Minibinder substitutions against a fucolectin tachylectin-4 pentraxin-1 domain-containing protein

The target was a fucolectin tachylectin-4 pentraxin-1 domain-containing protein from Alphaproteobacteria.

Target sequence: MARFEMQMDTAHGVLFLADSGSLVSIPSETNAVFVTATDDCLAFWVMHYVDGASIVTITDEACQTANKKLFSGSINAQSGVVTLTDSSAFRYLNVPVPQGPMPIEIWAEDDKNPEWVWIQIAAIRSI

Starting binder sequence: MKKIIERKIGGVDLEMILDVDMNGGPSAIVIVKVKQSPSATQKDIDEALAEVDKFNNAFFAFFAAN

This is the structural model for those sequences.
Amino acid sequence: MARFEMQMDTAHGVLFLADSGSLVSIPSETNAVFVTATDDCLAFWVMHYVDGASIVTITDEACQTANKKLFSGSINAQSGVVTLTDSSAFRYLNVPVPQGPMPIEIWAEDDKNPEWVWIQIAAIRSI
Amino acid sequence: MKKIIERKIGGVDLEMILDVDMNGGPSAIVIVKVKQSPSATQKDIDEALAEVDKFNNAFFAFFAAN
């Protein structure tokens, strides 16, 4: 089991989970839905800075809180590492994962301004 | 291996935690906390994020080698 967690005020209310090692396709339209996806990138909402800090947890464990599943899909983790970044391309977390398609579920308490976003992936490589 | 890095950069408090069980099973905890006060400057924030980047690059290189 593994758990990667970021807690930070974000300036834009949007974060990205993407493959680190290839041409990353940043979604061009992120303003209408909680999660927007391309082949190798997810963009999702977090609590805006003025509302407080956001918590993002990336793990192979099921969500332990009373949250809703707001996304189920996959991205291609061709490099074997996915990164959590913001719109300035700053990398908050690097998560080692099996290469290839990576199934992802996203859980949150709210679909517009979540305080805690739980990202469940099928496997995290351990060392 | 457990490593905790705490920094205060002006109005920004930074805590980075790495806790990896390399011998007992697949257990890894990585936490990055960046707490900024209303008085934090952009320079403070940029410096804190540079420290986070250094932490992530070291950690990323470690995992990518395995």
């Amino acid at each position: 089991m593994a758990r990667f967690e970021m807690q930070m005020d974000t300036a834009h209310g949007v974060l990205f989970l993407a493959d680190s090692g290839s041409l990353v396709s940043i979604p061009s339209e992120t303003n209408a839905v909680f999660v927007t996806a391309t082949d190798d990138c997810l963009a999702f909402w977090v609590m805006h800075y003025v509302d407080g800090a956001s918590i993002v947890t990336i793990t192979d464990e099921a969500c332990q809180t009373a949250n809703k599943k707001l996304f189920s899909g996959s991205i291609n983790a061709q490099s074997g590492v996915v990164t959590l970044t913001d719109s300035s391309a700053f990398r908050y977390l690097n998560v080692p994962v099996p290469q290839g398609p990576m199934p992802i579920e996203i859980w949150a308490e709210d679909d517009k301004n979540p305080e805690w976003v739980w990202i469940q992936i099928a496997a995290i490589r351990s060392i | 291996m457990k490593k905790i890095i705490e920094r205060k950069i002006g109005g920004v408090d930074l805590e980075m935690i790495l806790d990896v069980d390399m011998n007992g099973g697949p257990s890894a905890i990585v936490i990055v906390k960046v707490k900024q006060s209303p008085s934090a400057t952009q320079k403070d924030i940029d410096e804190a994020l540079a420290e986070v980047d250094k932490f992530n690059n070291a950690f990323f290189a470690f995992f990518a080698a395995n």

All structures and binding effects described here were computed, not measured.

The first mutant carried p.Leu49Gln in the helix of the starting binder, where leucine had rested against target Phe90. Predicted binding was stronger, and this mutant became the template, the best design so far and the basis for further substitutions. Gln49 kept the Phe90 contact, reached target Arg91 and hydrogen-bonded to its backbone. Leucine's side chain cannot form that bond, which probably accounted for the gain. Binder Val34 also gained a backbone hydrogen bond with target Asp9, and binder Val52 met target Tyr92.

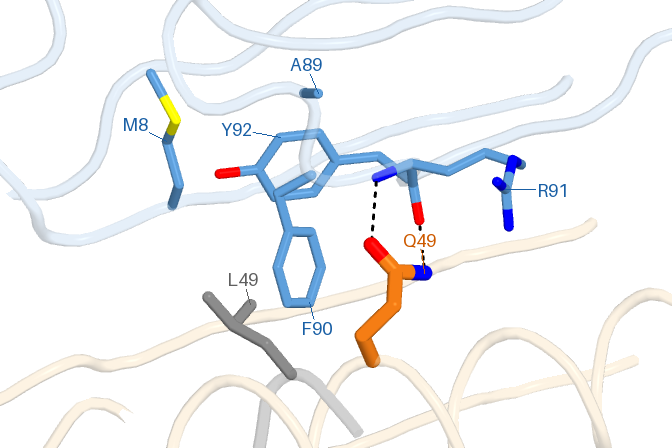
The p.Leu49Gln site, with the old side chain in gray, the new one in orange and target residues, including Phe90 and Arg91, in blue. In every panel, a dashed line is a polar contact in that particular model; the text goes by what most predictions agree on, which may be fewer bonds.

The helix substitution p.Phe60Leu replaced a ring that touched target Val81, Asn94 and Pro96. Predicted binding was essentially unchanged, and the template kept phenylalanine. Leu60 lost Val81 but held the other two contacts, suggesting that a smaller hydrophobic side chain covered enough of this patch.

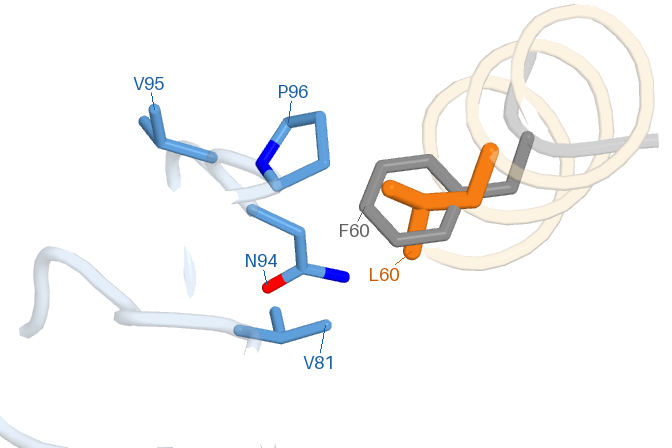
The p.Phe60Leu site beside target Val81, Asn94 and Pro96.

The next mutant combined p.Lys35Gln in the binder's third strand with p.Phe63Tyr in its helix. Lys35 had contacted target Asp9, and Phe63 target Ile127. Computed binding stayed about level, so neither was retained. Gln35 hydrogen-bonded to Asp9 and Tyr63 added target Ser126, but together these extra contacts brought no evident benefit.

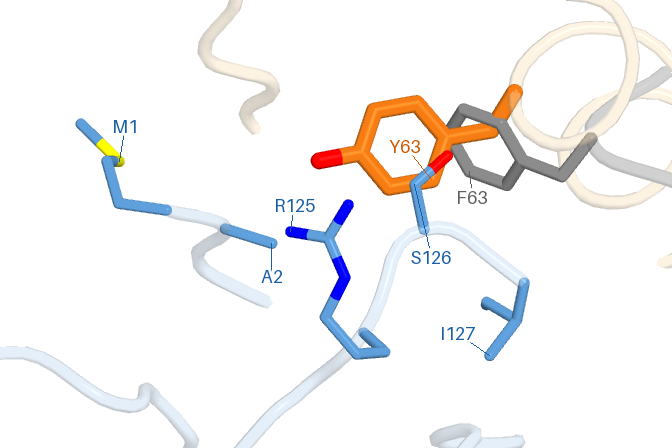
The p.Phe63Tyr site with target Arg125, Ser126 and Ile127.

With p.Gln49His, the binder exchanged the glutamine that touched target Phe90 and Arg91 and bonded to the latter's backbone. This mutant was predicted to bind about as well as the template, which stayed in place. His49 preserved both the Phe90 contact and the hydrogen bond, so another polar side chain could apparently do the same job.

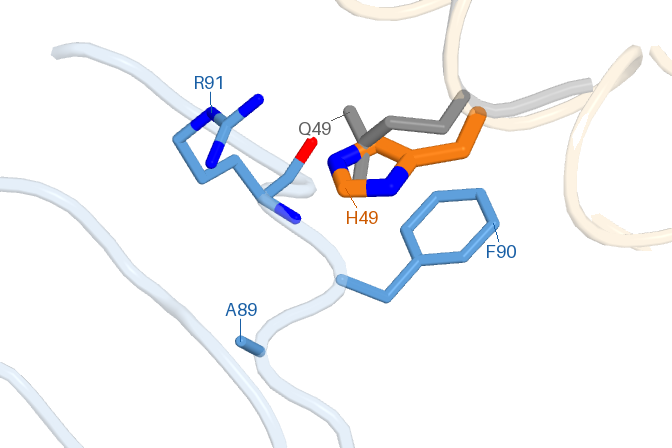
The p.Gln49His substitution near target Ala89, Phe90 and Arg91.

The same glutamine, with its contacts to target Phe90 and Arg91, was replaced in p.Gln49Trp. Computed binding went down sharply, and Gln49 was kept. Tryptophan still lay against Phe90 but made no bond to the Arg91 backbone. That loss, perhaps compounded by the difficulty of fitting so large a ring, was the likely cause.

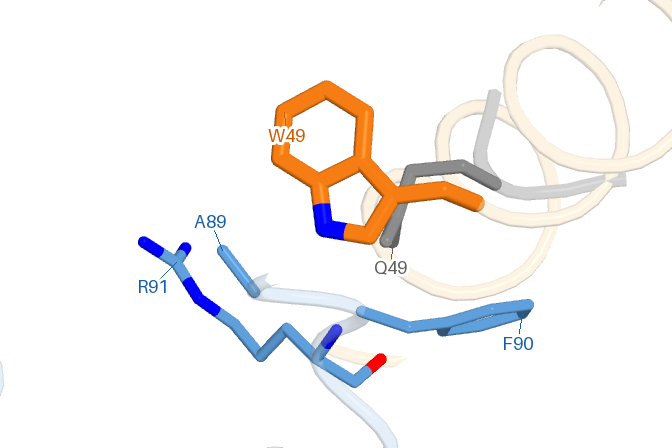
The p.Gln49Trp substitution near target Ala89, Phe90 and Arg91.

Another mutant paired p.Ala28Ile in the third strand with p.Phe63Ile in the helix. Ala28 had formed backbone hydrogen bonds with target Met1 and Arg3, while Phe63 had touched target Ile127. Predicted binding was improved, and both substitutions entered the template. Ile28 kept the bonds and added contacts with target Ser126 and Ile127, and Ile63 still met Ile127. Binder Pro26 also gained a backbone bond with Met1, and binder Phe59 reached target Pro96. Fuller packing beside the paired strands may have helped, although neither substitution could be credited alone.

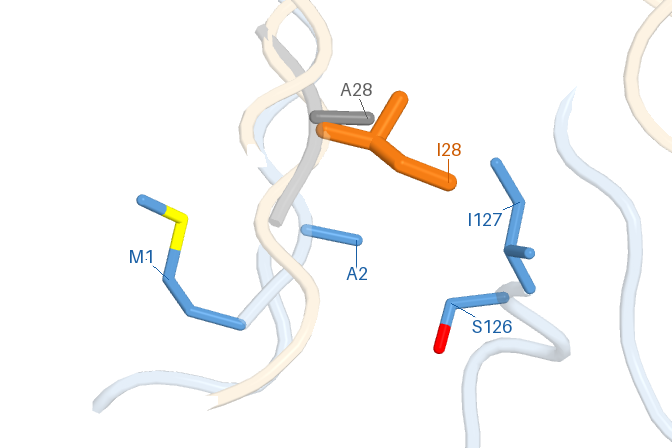
The p.Ala28Ile site among target Met1, Ala2, Ser126 and Ile127.

Further along that strand, p.Val30Trp changed a valine that touched target Phe4 and paired through its backbone with target Arg3 and Glu5. The mutant was predicted to bind worse and was set aside. Trp30 retained all of those interactions, so the contacts did not explain the decline, though its bulk may have been hard to accommodate.

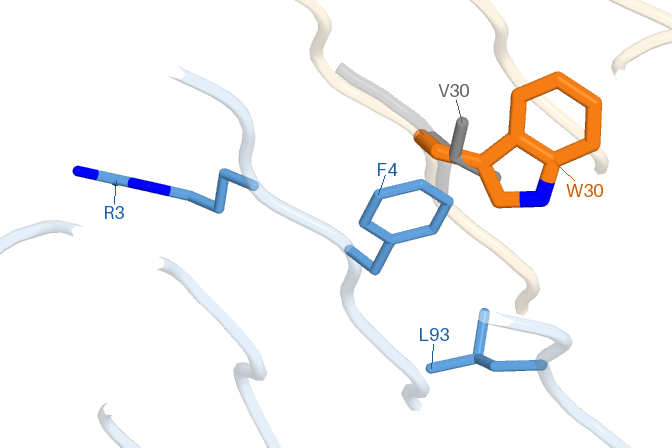
The p.Val30Trp site beside target Arg3, Phe4 and Leu93.

In p.Val34Asn, the affected strand residue had made backbone hydrogen bonds with target Gln7 and Asp9 and leaned on target Tyr92. Predicted binding was weaker, and valine remained. Asn34 had no stable target contact, and the binder shifted on the target, rearranging contacts at the strand's other end. Asparagine is polar and favors strands less than valine does, which may have loosened the pairing.

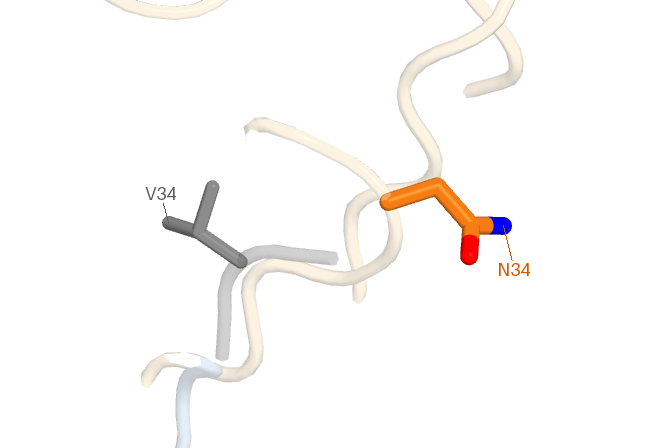
The p.Val34Asn site, with the old binder superimposed on the new pose.

The neighboring substitution p.Lys35Arg replaced a lysine lying against target Asp9. It made little difference to computed binding and was not adopted. Arg35 touched the same residue, as might be expected when one long, positively charged side chain replaces another.

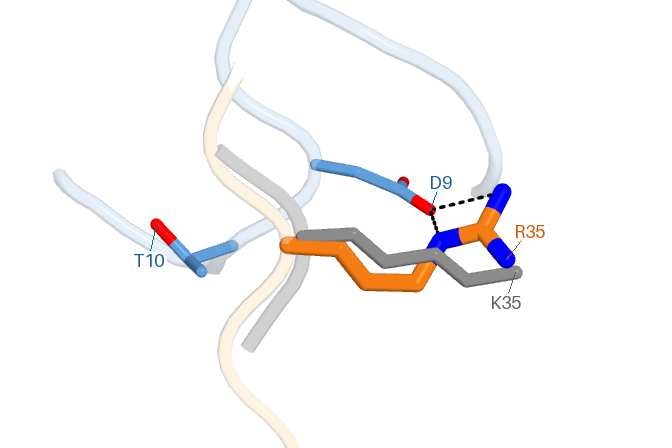
The p.Lys35Arg substitution next to target Asp9 and Thr10.

Back in the helix, p.Phe59Val changed a residue in contact with target Phe4 and Pro96. Computed binding went up by a large margin, making this mutant the template. Val59 itself only grazed Phe4. Elsewhere, binder Pro26, Ile28 and Phe60 gained contacts with target Ile127, Ala2 and Val95, respectively, while Ile28 lost target Ser126. Removing the bulky ring may have let the surrounding surfaces settle together, since valine's own contacts could not explain the gain.

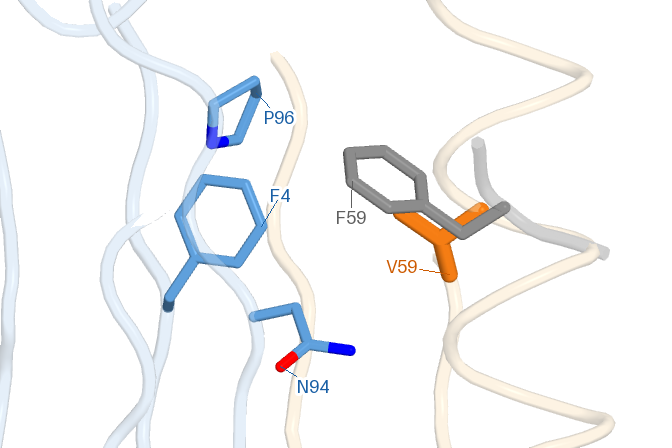
The p.Phe59Val site with target Phe4, Asn94 and Pro96.

One helical turn away, p.Ile63Tyr replaced an isoleucine that now only brushed target Phe4, Pro96, Arg125, Ser126 and Ile127. Predicted binding was about the same, and Ile63 stayed. Tyrosine packed against all five and hydrogen-bonded to the Arg125 backbone, while binder Phe60 lost target Val95. The cost of fitting the ring and burying its hydroxyl may have offset the added contacts.

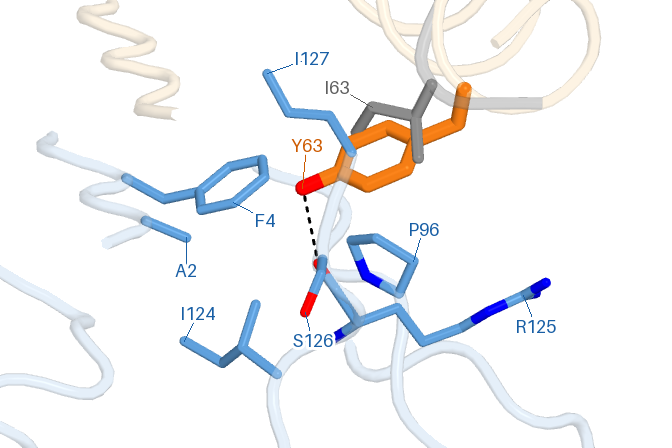
The p.Ile63Tyr site among target Phe4, Pro96 and Arg125 to Ile127.

The loop substitution p.Pro26Ser altered a residue that touched target Ile127 and shared a backbone hydrogen bond with target Met1. Computed binding hardly moved, leaving the template as it was. Ser26 made both interactions, which suggested that neither depended on the proline ring.

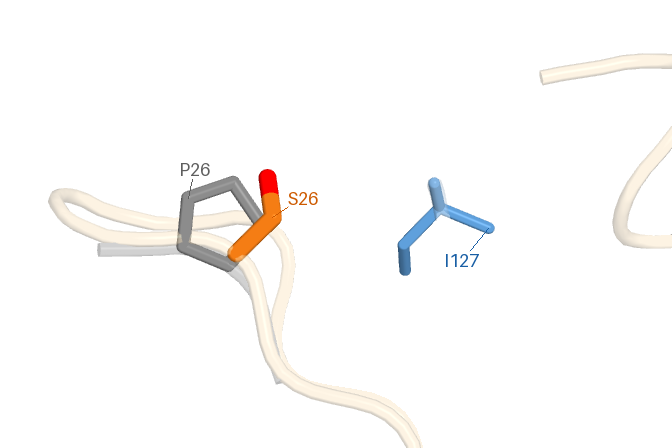
The p.Pro26Ser substitution beside target Ile127.

In the third strand, p.Ile28Leu reshaped a residue that contacted target Ala2 and Ile127 and paired with the backbone of target Met1 and Arg3. The mutant was predicted to bind similarly and was not carried forward. Leu28 maintained the backbone bonds but lay against target Phe4 instead, apparently trading one hydrophobic patch for a comparable one.

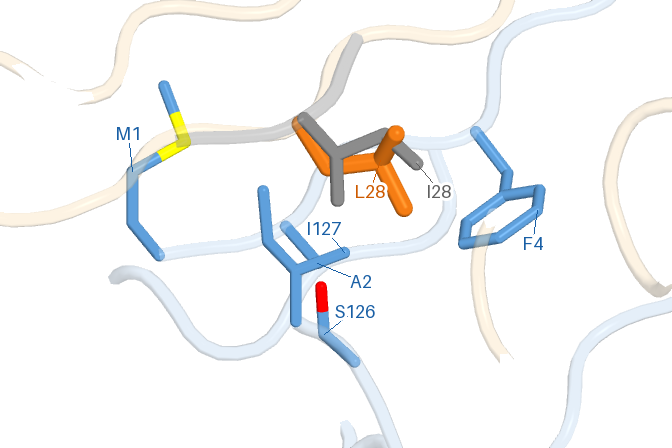
The p.Ile28Leu site with target Met1, Ala2, Phe4 and Ile127.

At the binder's C terminus, p.Asn66Phe replaced an asparagine resting on target Ile127. Predicted binding was greatly reduced, so Asn66 was retained. Phe66 found no lasting target contact. Binder Ile28 also lost target Ala2 and Ile127, and binder Phe60 lost target Val95. The large nonpolar ring may have disturbed packing around the target's C terminus while supplying nothing in return.

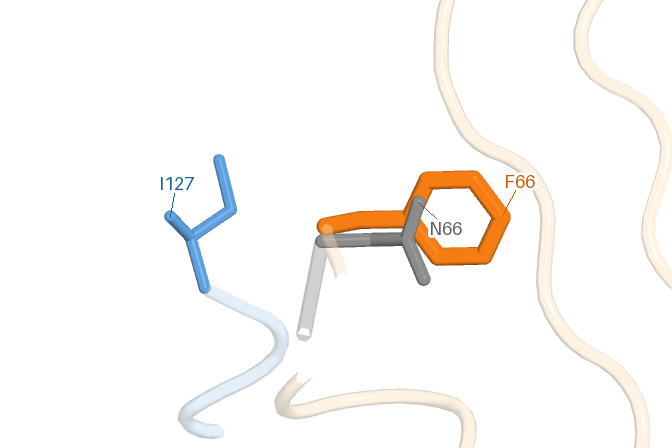
The p.Asn66Phe site and target Ile127.

The strand substitution p.Ser27Phe changed a serine that touched target Met1. Predicted binding was effectively unchanged, and serine stayed. Phe27 spanned target Met1, Arg3 and Glu61, but binder Pro26 lost its bond to Met1, and binder Ile28 and Ile29 lost contact with target Ala2 and Met1, respectively. These gains and losses plausibly canceled.

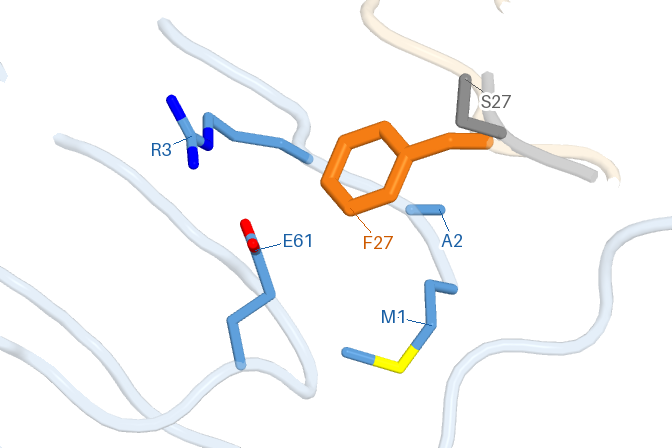
The p.Ser27Phe substitution near target Met1, Arg3 and Glu61.

The helix glutamine that contacted target Phe90 and bonded to the backbone of target Arg91 was changed again in p.Gln49Phe. Computed binding went down, and the template kept Gln49. Phe49 packed against target Phe90 and Tyr92 but, like leucine and tryptophan, made no hydrogen bond to Arg91. Aromatic packing seemed a poor replacement for that bond.

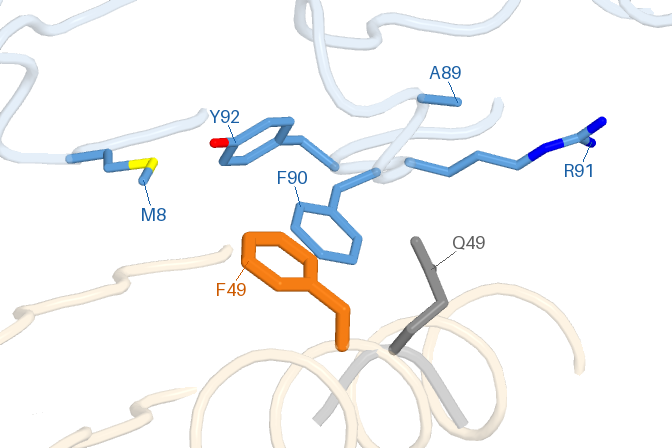
The p.Gln49Phe site beside target Phe90, Arg91 and Tyr92.

A further mutant joined p.Val34Arg in the strand with p.Asn66His at the C terminus. Val34 had paired with target Gln7 and Asp9 and touched target Tyr92, while Asn66 had touched target Ile127. Predicted binding stayed close to that of the template, and neither was kept. Arg34 lost the Asp9 backbone bond but contacted target Met8, Phe90 and Tyr92, hydrogen-bonded to Tyr92 and formed a salt bridge with target Asp86. His66 still touched Ile127. Arginine's new interactions may have balanced the lost bond, although the effects of the two substitutions could not be separated.

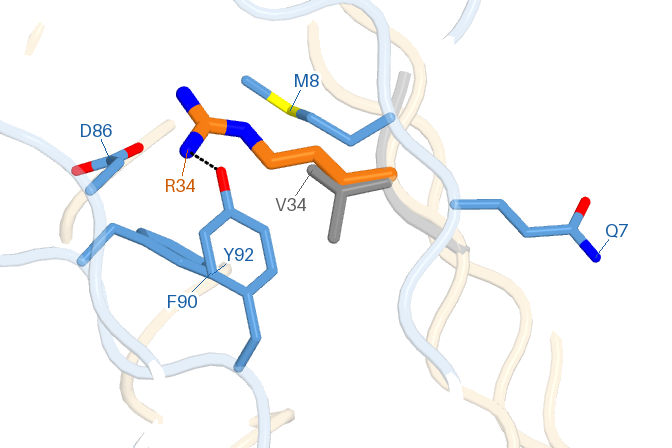
The p.Val34Arg site among target Met8, Asp86, Phe90 and Tyr92.

The best design overall carried p.Ala28Ile, p.Leu49Gln, p.Phe59Val and p.Phe63Ile. It was predicted to bind far better than the starting binder, and its interface was modelled with confidence.

Final binder sequence: MKKIIERKIGGVDLEMILDVDMNGGPSIIVIVKVKQSPSATQKDIDEAQAEVDKFNNAVFAFIAAN

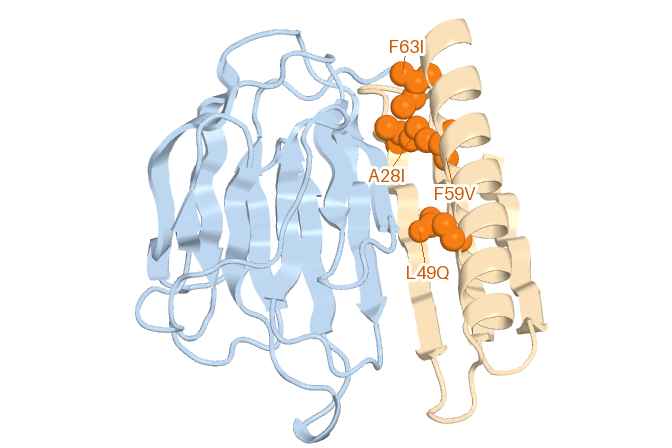
The final complex, with the target in pale blue, the binder in pale orange and side chains that differ from the start as orange spheres.

Overall, the predictions favored a binder that paired its backbone with the target's Met1 to Asp9 segment through positions 26, 28, 30, 32 and 34. Isoleucine or leucine suited position 28, and valine served at 30, 32 and 34. In the binder's helix, position 49 did best with glutamine or histidine, both able to touch target Phe90 and hydrogen-bond to the backbone of target Arg91. Binder Asp53, which was never varied, added a salt bridge to that arginine. Valine was much preferred to phenylalanine at 59, while phenylalanine or leucine at 60 covered target Asn94 and Pro96.

Binder positions 26, 27, 35 and 63 tolerated the alternatives tried, and extra contacts there did not by themselves strengthen predicted binding. The predictions disfavored leucine, phenylalanine and especially tryptophan at binder position 49, along with tryptophan at 30, asparagine at 34 and phenylalanine at 66, where asparagine or histidine maintained the contact with target Ile127.